# Mutating a nanobody against a SET domain-containing protein

The target is a SET domain-containing protein from Rhodospirillales, and the sequence may cover just one domain of it.

Target sequence: MLLVRTYVARSPIHGLGLFAAEPIAAGTEMWRFQAGFDQILAPQLVEQLPAVAHDFIMIYAYLSPDFPGGYVLNGDQAIYINHSKSPNTDNSGPVTLAAHDIAAGEEITCDYDVCCLEHELQGMT

Starting nanobody, numbered sequentially like the target: QVQLQESGGGLVQAGGSLRLSCAASEHPYKILAVGWFRQAPGKEREFVAAILLLGGSTYYADSVKGRFTISRDNAKRTQYLQMSSLKPEDTAVYYCAASRLDDEDFRPEDFDYWGQGTQVTVSS

Predicted complex (target, then binder):
């Protein structure tokens, strides 16, 4: 669940991206998981989905050690956060912090290799 | 780290066919495209084919259109390059690659993960 004001726009990285609507100070909590707002999808549910929906979940959901036994799907525009090896977010913990000051209109990015476990397609392949 | 592994390379006569396979040990978050590149001795790595994971759109270099077909088996997390009507100029090391980008330019620098390559040699 995003905790800062953002907007979605075309991204110079690719497709759509998420942008700061106002300045974000370093160390600000920008995102946290919220039960009932964000989803944890059981693997057996995902296996039963039609191919179109299954493919979407396999791309846009992630595994997290904080939420074992399911695929985490963000409930808001946090799904538009693009990848960077020089991100302006800190995802080392269970919440997302601003790694440094983020200007209004700056694209919000994270290192997916830090924040998101790789999908394991056990029993599905 | 994600490991991509090509297989199915080898020696083939001109006019022949080969099927390359690429398997991933894991799928990283928000991979949007997978594809094939090739590199001949003394040349730069060039785009061959790509497929988008969402929607399944396919793209080909002009030099391979109508001869090569990219496909993906989502259940096996494997992409294939079916190569037909092979020519001596198709001789190269073939690399599979994966990208977090879905743009249609398919530049090598836009791909985050690479295999070690498999040799394809087409004899005349």
């Amino acid at each position: 669940m995003l905790l800062v004001r953002t907007y979605v726009a075309r991204s110079p990285i690719h497709g759509l991206g998420l942008f700061a609507a106002e300045p974000i100070a370093a160390g600000t909590e920008m995102w946290r998981f919220q039960a009932g707002f964000d989803q944890i999808l059981a693997p057996q549910l995902v296996e039963q989905l039609p191919a179109v929906a299954h493919d979407f979940i396999m791309i846009y959901a992630y595994l997290s050690p904080d939420f074992p036994g399911g695929y985490v799907l963000n409930g808001d525009q946090a799904i538009y956060i693009n990848h960077s090896k020089s991100p302006n977010t800190d995802n080392s913990g269970p919440v997302t912090l601003a790694a440094h000051d983020i200007a209004a209109g700056e694209e919000i990015t994270c290192d997916y290799d830090v924040c998101c476990l790789e999908h394991e397609l056990q029993g599905m392949t | 780290q994600v490991q991509l592994q090509e297989s199915g390379g080898g020696l083939v006569q001109a006019g022949g066919s080969l099927r390359l396979s690429c398997a991933a040990s894991e799928h990283p978050y928000k991979i949007l495209a997978v594809g094939w590149f090739r590199q001949a001795p003394g040349k730069e790595r060039e785009f061959v084919a790509a497929i988008l994971l969402l929607g399944g759109s396919t793209y080909y270099a002009d030099s391979v259109k109508g001869r090569f077909t990219i496909s993906r088996d989502n259940a096996k997390r494997t992409q294939y390059l079916q190569m037909s009507s092979l020519k001596p100029e198709d001789t190269a090391v073939y690399y599979c690659a994966a990208s977090r980008l879905d743009d249609e330019d398919f530049r090598p620098e836009d791909f985050d993960y690479w295999g070690q390559g498999t040799q394809v040699t087409v004899s005349s």

All structures here are computed, and every effect on binding is a prediction drawn from them, not a measurement.

## CDR1 and CDR3 at the target surface

Step 1 is Leu32→His + Leu101→Asp, and this variant's predicted binding is much stronger than that of the starting design. In CDR1, Leu32 only grazes the target's His14, Ile59 and Tyr60, whereas His32 settles against Ile59 and Tyr60. In CDR3, Asp101 keeps just a light touch on target His14, where the leucine rested.

The whole pose shifts, and the binder's His27 trades a backbone hydrogen bond with target His119 for a bond to the backbone of target Ala61. A flat histidine ring may suit the Ile59 and Tyr60 surface, but neither mutation can be credited alone. Both are carried forward as the running best.

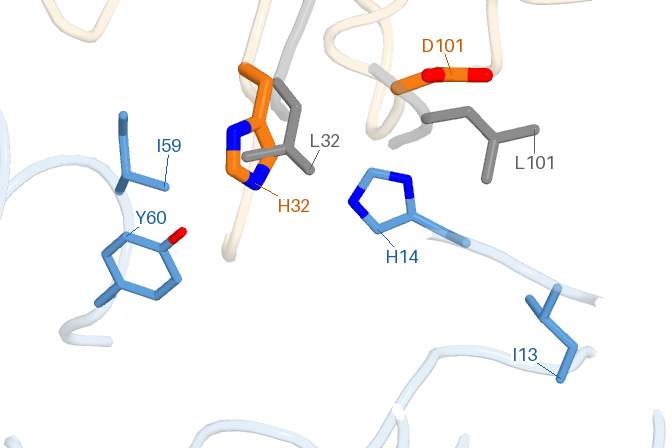
Leu32→His + Leu101→Asp, with old side chains in gray, new ones in orange, and the target's Ile13, His14, Ile59 and Tyr60 in blue. Here and below, any dashes link polar atoms that lie close in one sampled model; the discussion ignores those that don't recur across predictions.

For step 2, Tyr29→Phe + Asp102→Thr, predicted binding is far lower. Tyr29 in CDR1 lies against the target's Tyr60, Ala61, Tyr62, Tyr112 and Cys116, while Asp102 in CDR3 only brushes His14. The variant yields no reliable pose, so its contacts cannot be read. The lost tyrosine hydroxyl may matter, though Thr102 could also be responsible. Neither mutation is kept.

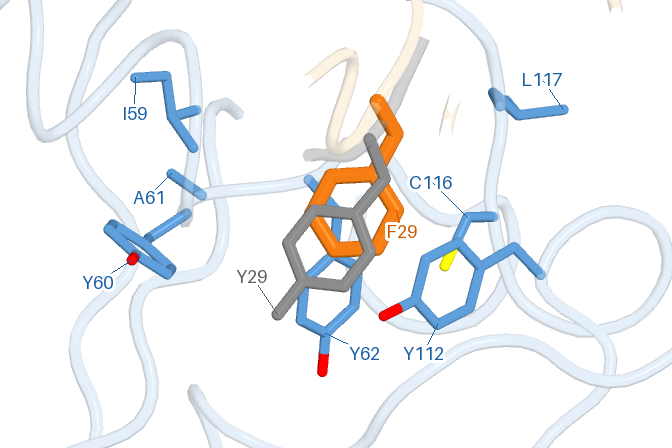
Tyr29→Phe among the target's Tyr60, Ala61, Tyr62, Tyr112 and Cys116.

Step 3 makes Gly55→Ala + Arg100→Tyr, and predicted binding goes up. Arg100 in CDR3 lies on the target's His83 and Tyr112, forms a salt bridge with its Asp113, and bonds to its His14 through the backbone. Tyr100 gives up those polar links and rests against His14, His83 and Tyr112, a cluster of rings that plausibly suits an aromatic partner.

In CDR2, Gly55 skims target Asp55, and Ala55 has no lasting contact. The binder's His32 also gains a hydrogen bond to target Tyr60. The contacts point to Tyr100, without isolating it, and both mutations join the running best.

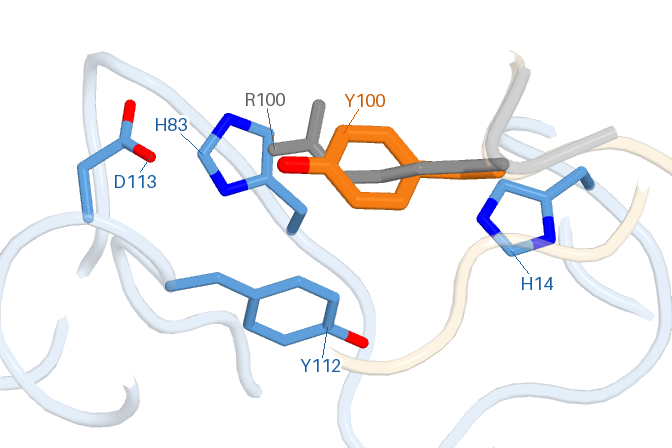
Arg100→Tyr beside the target's His14, His83, Tyr112 and Asp113.

## CDR1 from position 26 to position 32

Step 4 is Glu26→Asn + Pro28→Met, and the computed call is better. Glu26 lies along the target's Leu117, Glu118 and His119 and makes hydrogen bonds there, but it also puts a negative charge next to Glu118. Neutral Asn26 keeps only the packing against Glu118, so relief of repulsion may outweigh the lost bonds.

Met28, like the proline, hardly reaches target Met58, although removing a proline could let the loop relax. The backbone of the binder's Gln1 gains a hydrogen bond to target Asp113. Both mutations are carried forward.

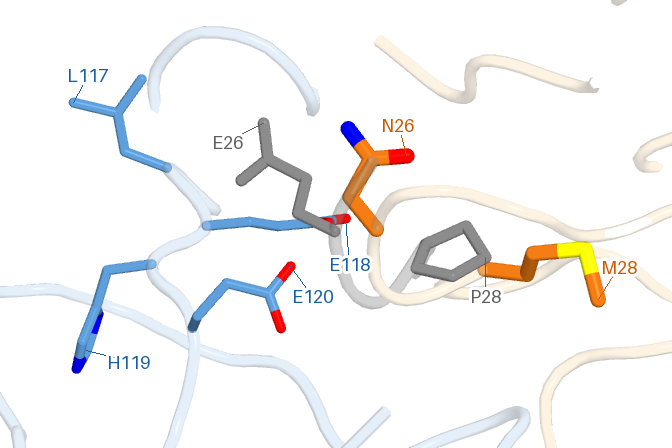
Glu26→Asn + Pro28→Met near the target's Leu117, Glu118, His119 and Glu120.

In step 5, the Tyr29→Trp + Lys30→Met variant is predicted to be a much weaker binder than the running best. Trp29 keeps the tyrosine's partners, adds target Cys115 and bonds to the backbone of target Tyr60.

Lys30 hydrogen-bonds to the target's Tyr112 and to the backbone of its Ile79 and Ile81. Met30 preserves the backbone pairing with target Ile59 and the packing on Tyr60 and Tyr112, but it has no amino group to make those side-chain bonds. That loss is a likely cause, though the bulkier tryptophan may contribute. The running best stands.

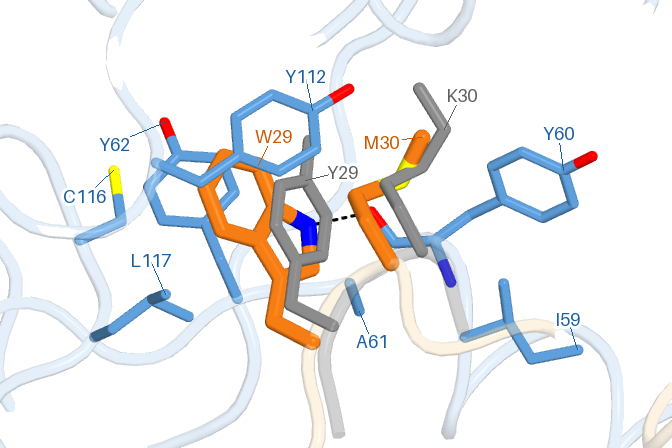
Tyr29→Trp + Lys30→Met with the target's Ile59, Tyr60, Tyr62, Tyr112 and Cys116.

Step 6 tests Tyr29→Arg + Asp101→Ser, whose modelled binding is far weaker than that of the running best. Arg29 still reaches the target's Tyr62, Tyr112 and Cys116 but leaves Tyr60 and Ala61. The binder's Lys30 abandons its side-chain bonds for new ones to target Asn82 and the Tyr80 backbone. Ser101 only grazes target His14, against which Asp101 now packs. A flexible, charged chain seems a poor substitute for the ring at position 29, and the pair is dropped.

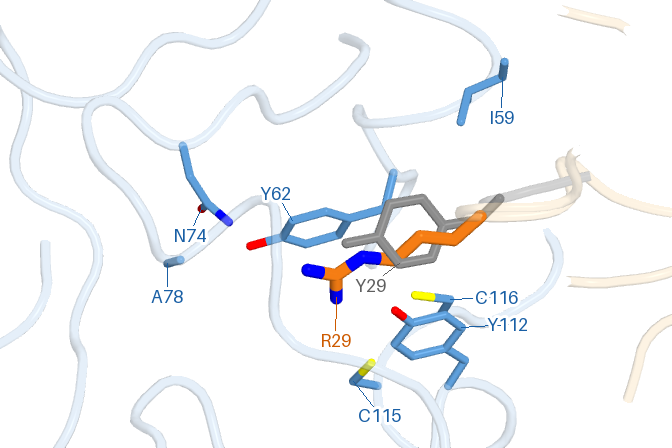
Tyr29→Arg near the target's Ile59, Tyr62, Ala78, Tyr112 and Cys116.

For step 7, His27→Met + Tyr113→His, expected binding is lower. His27 nestles among the target's Met58, Tyr62, Leu63 and Tyr71. It hydrogen-bonds to the backbone of Met58 and Ala61, and its own backbone bonds to target Glu118. Met27 occupies the same site without these bonds, which suggests that this largely hydrophobic spot also rewards polar atoms.

The binder's position 113, in CDR3, has no stable target contact with either side chain. The salt bridge from framework Arg72 to target Asp55 disappears. Neither mutation is retained.

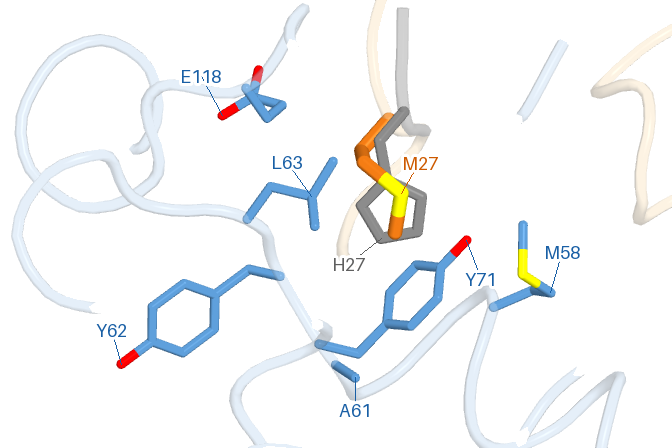
His27→Met among the target's Met58, Ala61, Tyr62, Leu63, Tyr71 and Glu118.

With step 8, Asn26→Glu + Met28→Arg, predicted binding goes down sharply. Glu26 lies against target Glu118, as the asparagine does. Arg28 reaches much further than the methionine, forming salt bridges with the target's Asp113 and Glu118 and bonding to the backbone of its Tyr112 and Cys116.

Meanwhile, the binder's Gln1, Arg72 and Tyr100 lose their links to target Asp113, Asp55 and His14, respectively. The restored negative charge may hurt, and the arginine may pull the interface out of register. New salt bridges do not guarantee a predicted gain, and the running best is unchanged.

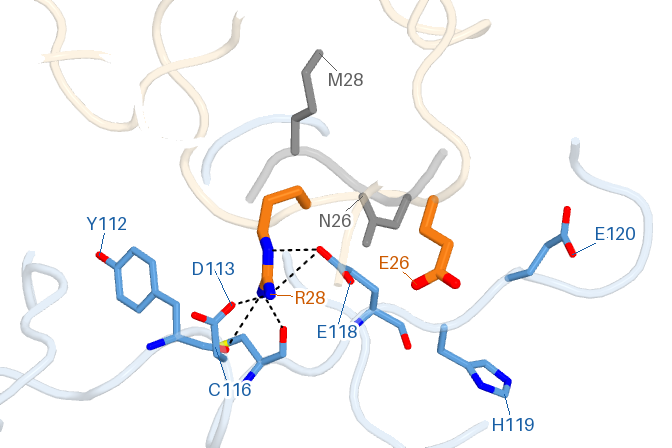
Asn26→Glu + Met28→Arg beside the target's Tyr112, Asp113, Cys116 and Glu118.

Step 9 is Tyr29→Arg + Lys30→Asn, and the computed call is far worse. Arg29 again leaves the target's Tyr60 and Ala61, this time bonding to the backbone of its Ala78. Asn30 bonds to target Asn82 and Tyr112 but loses the Tyr60 packing and the links to Ile79 and Ile81, probably because it is too short. The binder's His32 also loses its bond to Tyr60, so that target residue is deserted from several sides. Both mutations are discarded.

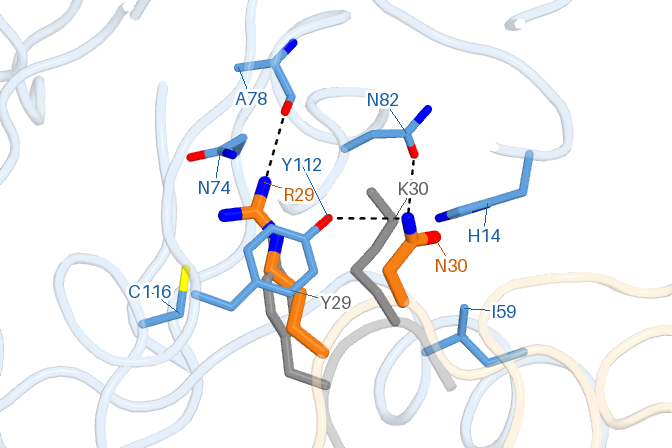
Tyr29→Arg + Lys30→Asn with the target's Ile59, Ala78, Asn82, Tyr112 and Cys116.

In step 10, the Lys30→Leu + Tyr113→His variant is modelled as a much weaker binder than the running best. Leu30 behaves like the earlier methionine, keeping the backbone pairing with target Ile59 and the packing on Tyr60 and Tyr112 while losing the side-chain hydrogen bonds. The binder's His113 again has no lasting contact. The pattern suggests that lysine's hydrocarbon stem can be imitated more easily than its charged tip. The pair is not kept.

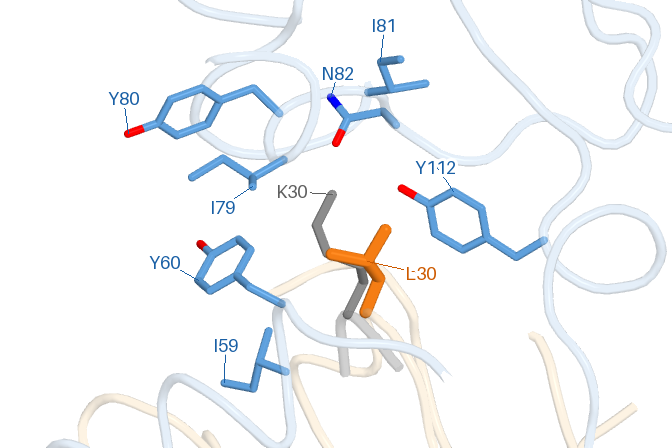
Lys30→Leu among the target's Ile59, Tyr60, Ile79, Ile81 and Tyr112.

Step 11 tests Tyr29→Asp + His32→Phe, whose predicted binding is far weaker than that of the running best. No trustworthy pose emerges, so any explanation rests on chemistry. Aspartate is short and charged where Tyr29 covers a largely aromatic patch of the target. Phenylalanine cannot reproduce the side-chain hydrogen bond from His32 to target Tyr60. Either could be costly, and neither is carried forward.

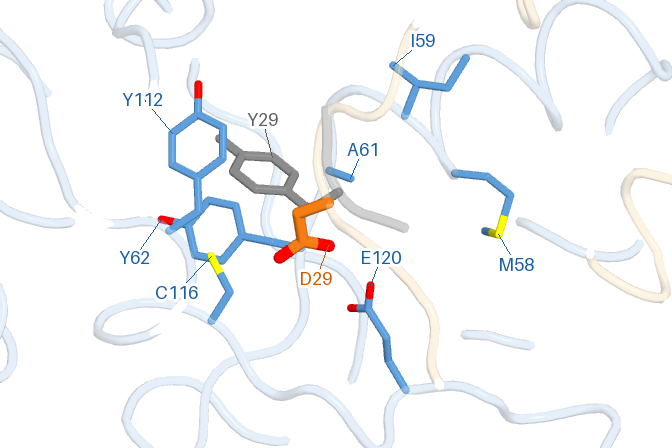
Tyr29→Asp near the target's Ala61, Tyr62, Tyr112, Cys116 and Glu120.

## The target's His14 loop and the surface around Tyr112

For step 12, Leu53→Ile + Asp101→Tyr, computed binding is much lower. In CDR2, Leu53 lightly touches the target's Asp55 and Ile59, and Ile53 packs against Ile59. Tyr101 extends the aspartate's contact with target His14 to Ile13 as well.

However, the binder's Tyr100 comes off His14, its Leu54 leaves target Phe56, and its Arg72 loses the salt bridge. A large ring at position 101 may displace its neighbour, but the contacts do not clearly explain so large a fall. The running best stands.

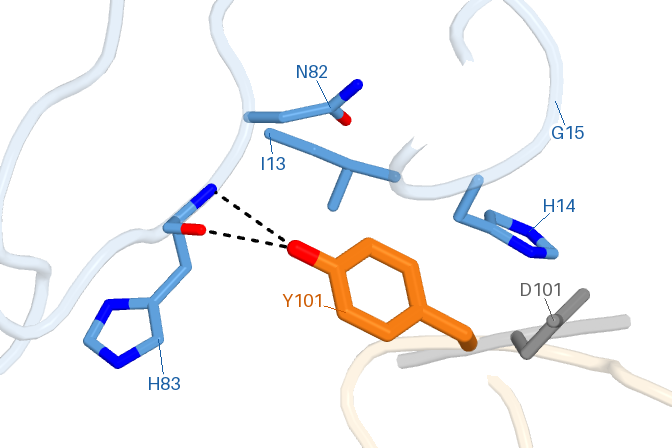
Asp101→Tyr beside the target's Ile13, His14, Gly15, Asn82 and His83.

Step 13 makes Lys30→Tyr + Asp101→Asn, and predicted binding drops steeply. Tyr30 keeps the pairing with target Ile59 and the packing on Tyr60 and Tyr112, but exchanges lysine's side-chain bonds for a bond to target Asn82. Asn101 only skims the target's Ile13 and His14. As with asparagine at position 30, reaching Asn82 seems not to make up for losing the Ile79 and Ile81 backbone. Both mutations are dropped.

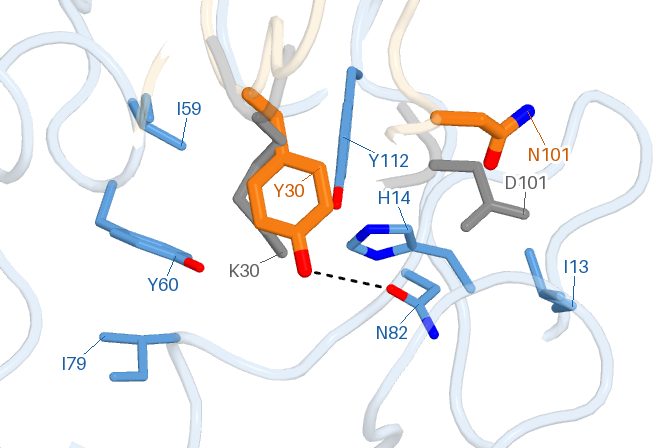
Lys30→Tyr + Asp101→Asn with the target's Ile13, His14, Tyr60, Asn82 and Tyr112.

Step 14 is Met28→Leu + Tyr29→Arg, and the predicted call is far worse. Leu28 has the same faint contact with target Met58 as the methionine. Arg29 holds only the target's Tyr62 and Tyr112, and the binder's Lys30 again swings from Ile79 and Ile81 toward target Tyr80 and Asn82. This echo of step 6 suggests that Tyr29 helps position the lysine as well as making its own contacts. Neither mutation is kept.

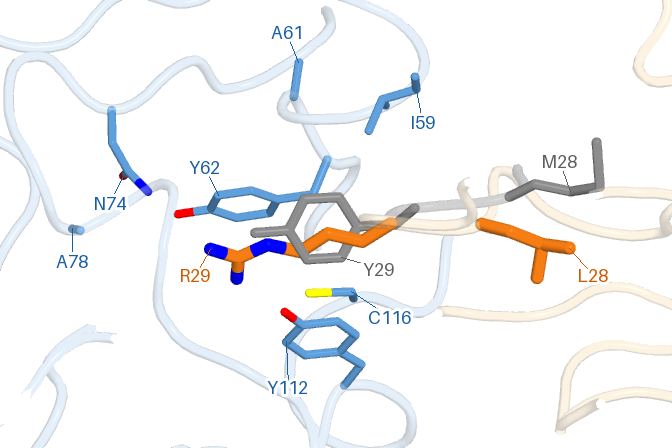
Met28→Leu + Tyr29→Arg near the target's Ile59, Ala61, Tyr62, Tyr112 and Cys116.

In step 15, the Tyr29→Glu + Tyr100→Met variant is expected to be a much weaker binder than the running best. It removes the ring that covers the target's Tyr60, Tyr62 and Cys116 and the ring that lies against its His14 and His83. No dependable pose is found, so the contacts cannot apportion the loss, and the running best remains.

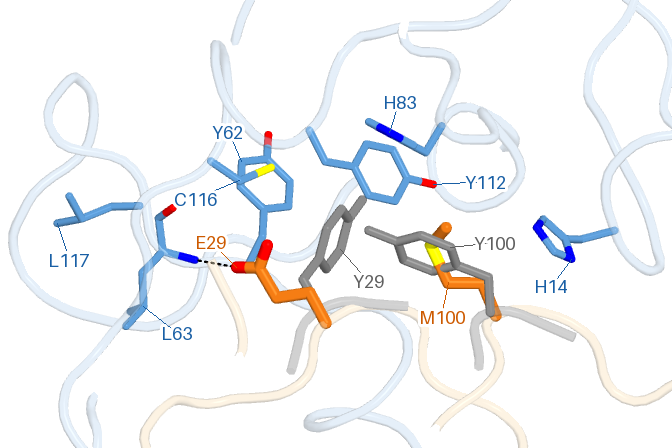
Tyr29→Glu + Tyr100→Met with the target's His14, Tyr62, His83, Tyr112 and Cys116.

## The interface as a whole

The best design overall is the one from step 4, carrying Glu26→Asn + Pro28→Met + Leu32→His + Gly55→Ala + Arg100→Tyr + Leu101→Asp. Its interface is modelled with confidence, and its predicted binding is far stronger than that of the starting design.

Best design: QVQLQESGGGLVQAGGSLRLSCAASNHMYKIHAVGWFRQAPGKEREFVAAILLLAGSTYYADSVKGRFTISRDNAKRTQYLQMSSLKPEDTAVYYCAASYDDDEDFRPEDFDYWGQGTQVTVSS

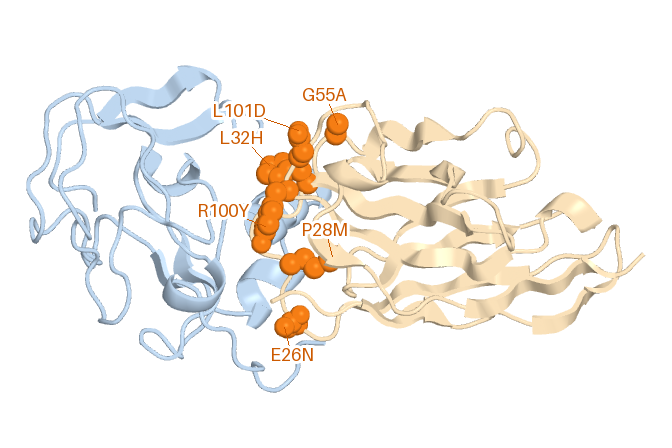
The whole complex, with the target in pale blue, the binder in pale orange and the side chains that differ from the start as orange spheres.

Because the mutations come in pairs, preferences at single positions remain inferences. The predictions favor an interface carried by CDR1. They favor tyrosine at binder position 29, spread over the target's Tyr60, Ala61, Tyr62, Tyr112 and Cys116, and lysine at position 30, long enough to hydrogen-bond to the backbone of target Ile79 and Ile81. Every variant that replaces either one is predicted to bind far more weakly, even when the replacement is similar.

Around this core, the predictions favor histidines at binder positions 27 and 32, which both pack and hydrogen-bond, and a neutral residue at position 26 beside target Glu118. In CDR3 they favor an aromatic ring at position 100, against the target's His14, His83 and Tyr112, with aspartate next to it at 101. Support comes from the binder's Leu54 on target Phe56 and Ile59, and from framework Arg72 and Arg77, paired with target Asp55 and Glu120.

The predictions weigh against a charge at binder position 29, purely hydrophobic side chains at 27 or 30, and added contacts, as with Arg28 or Tyr101, that come at the expense of existing ones.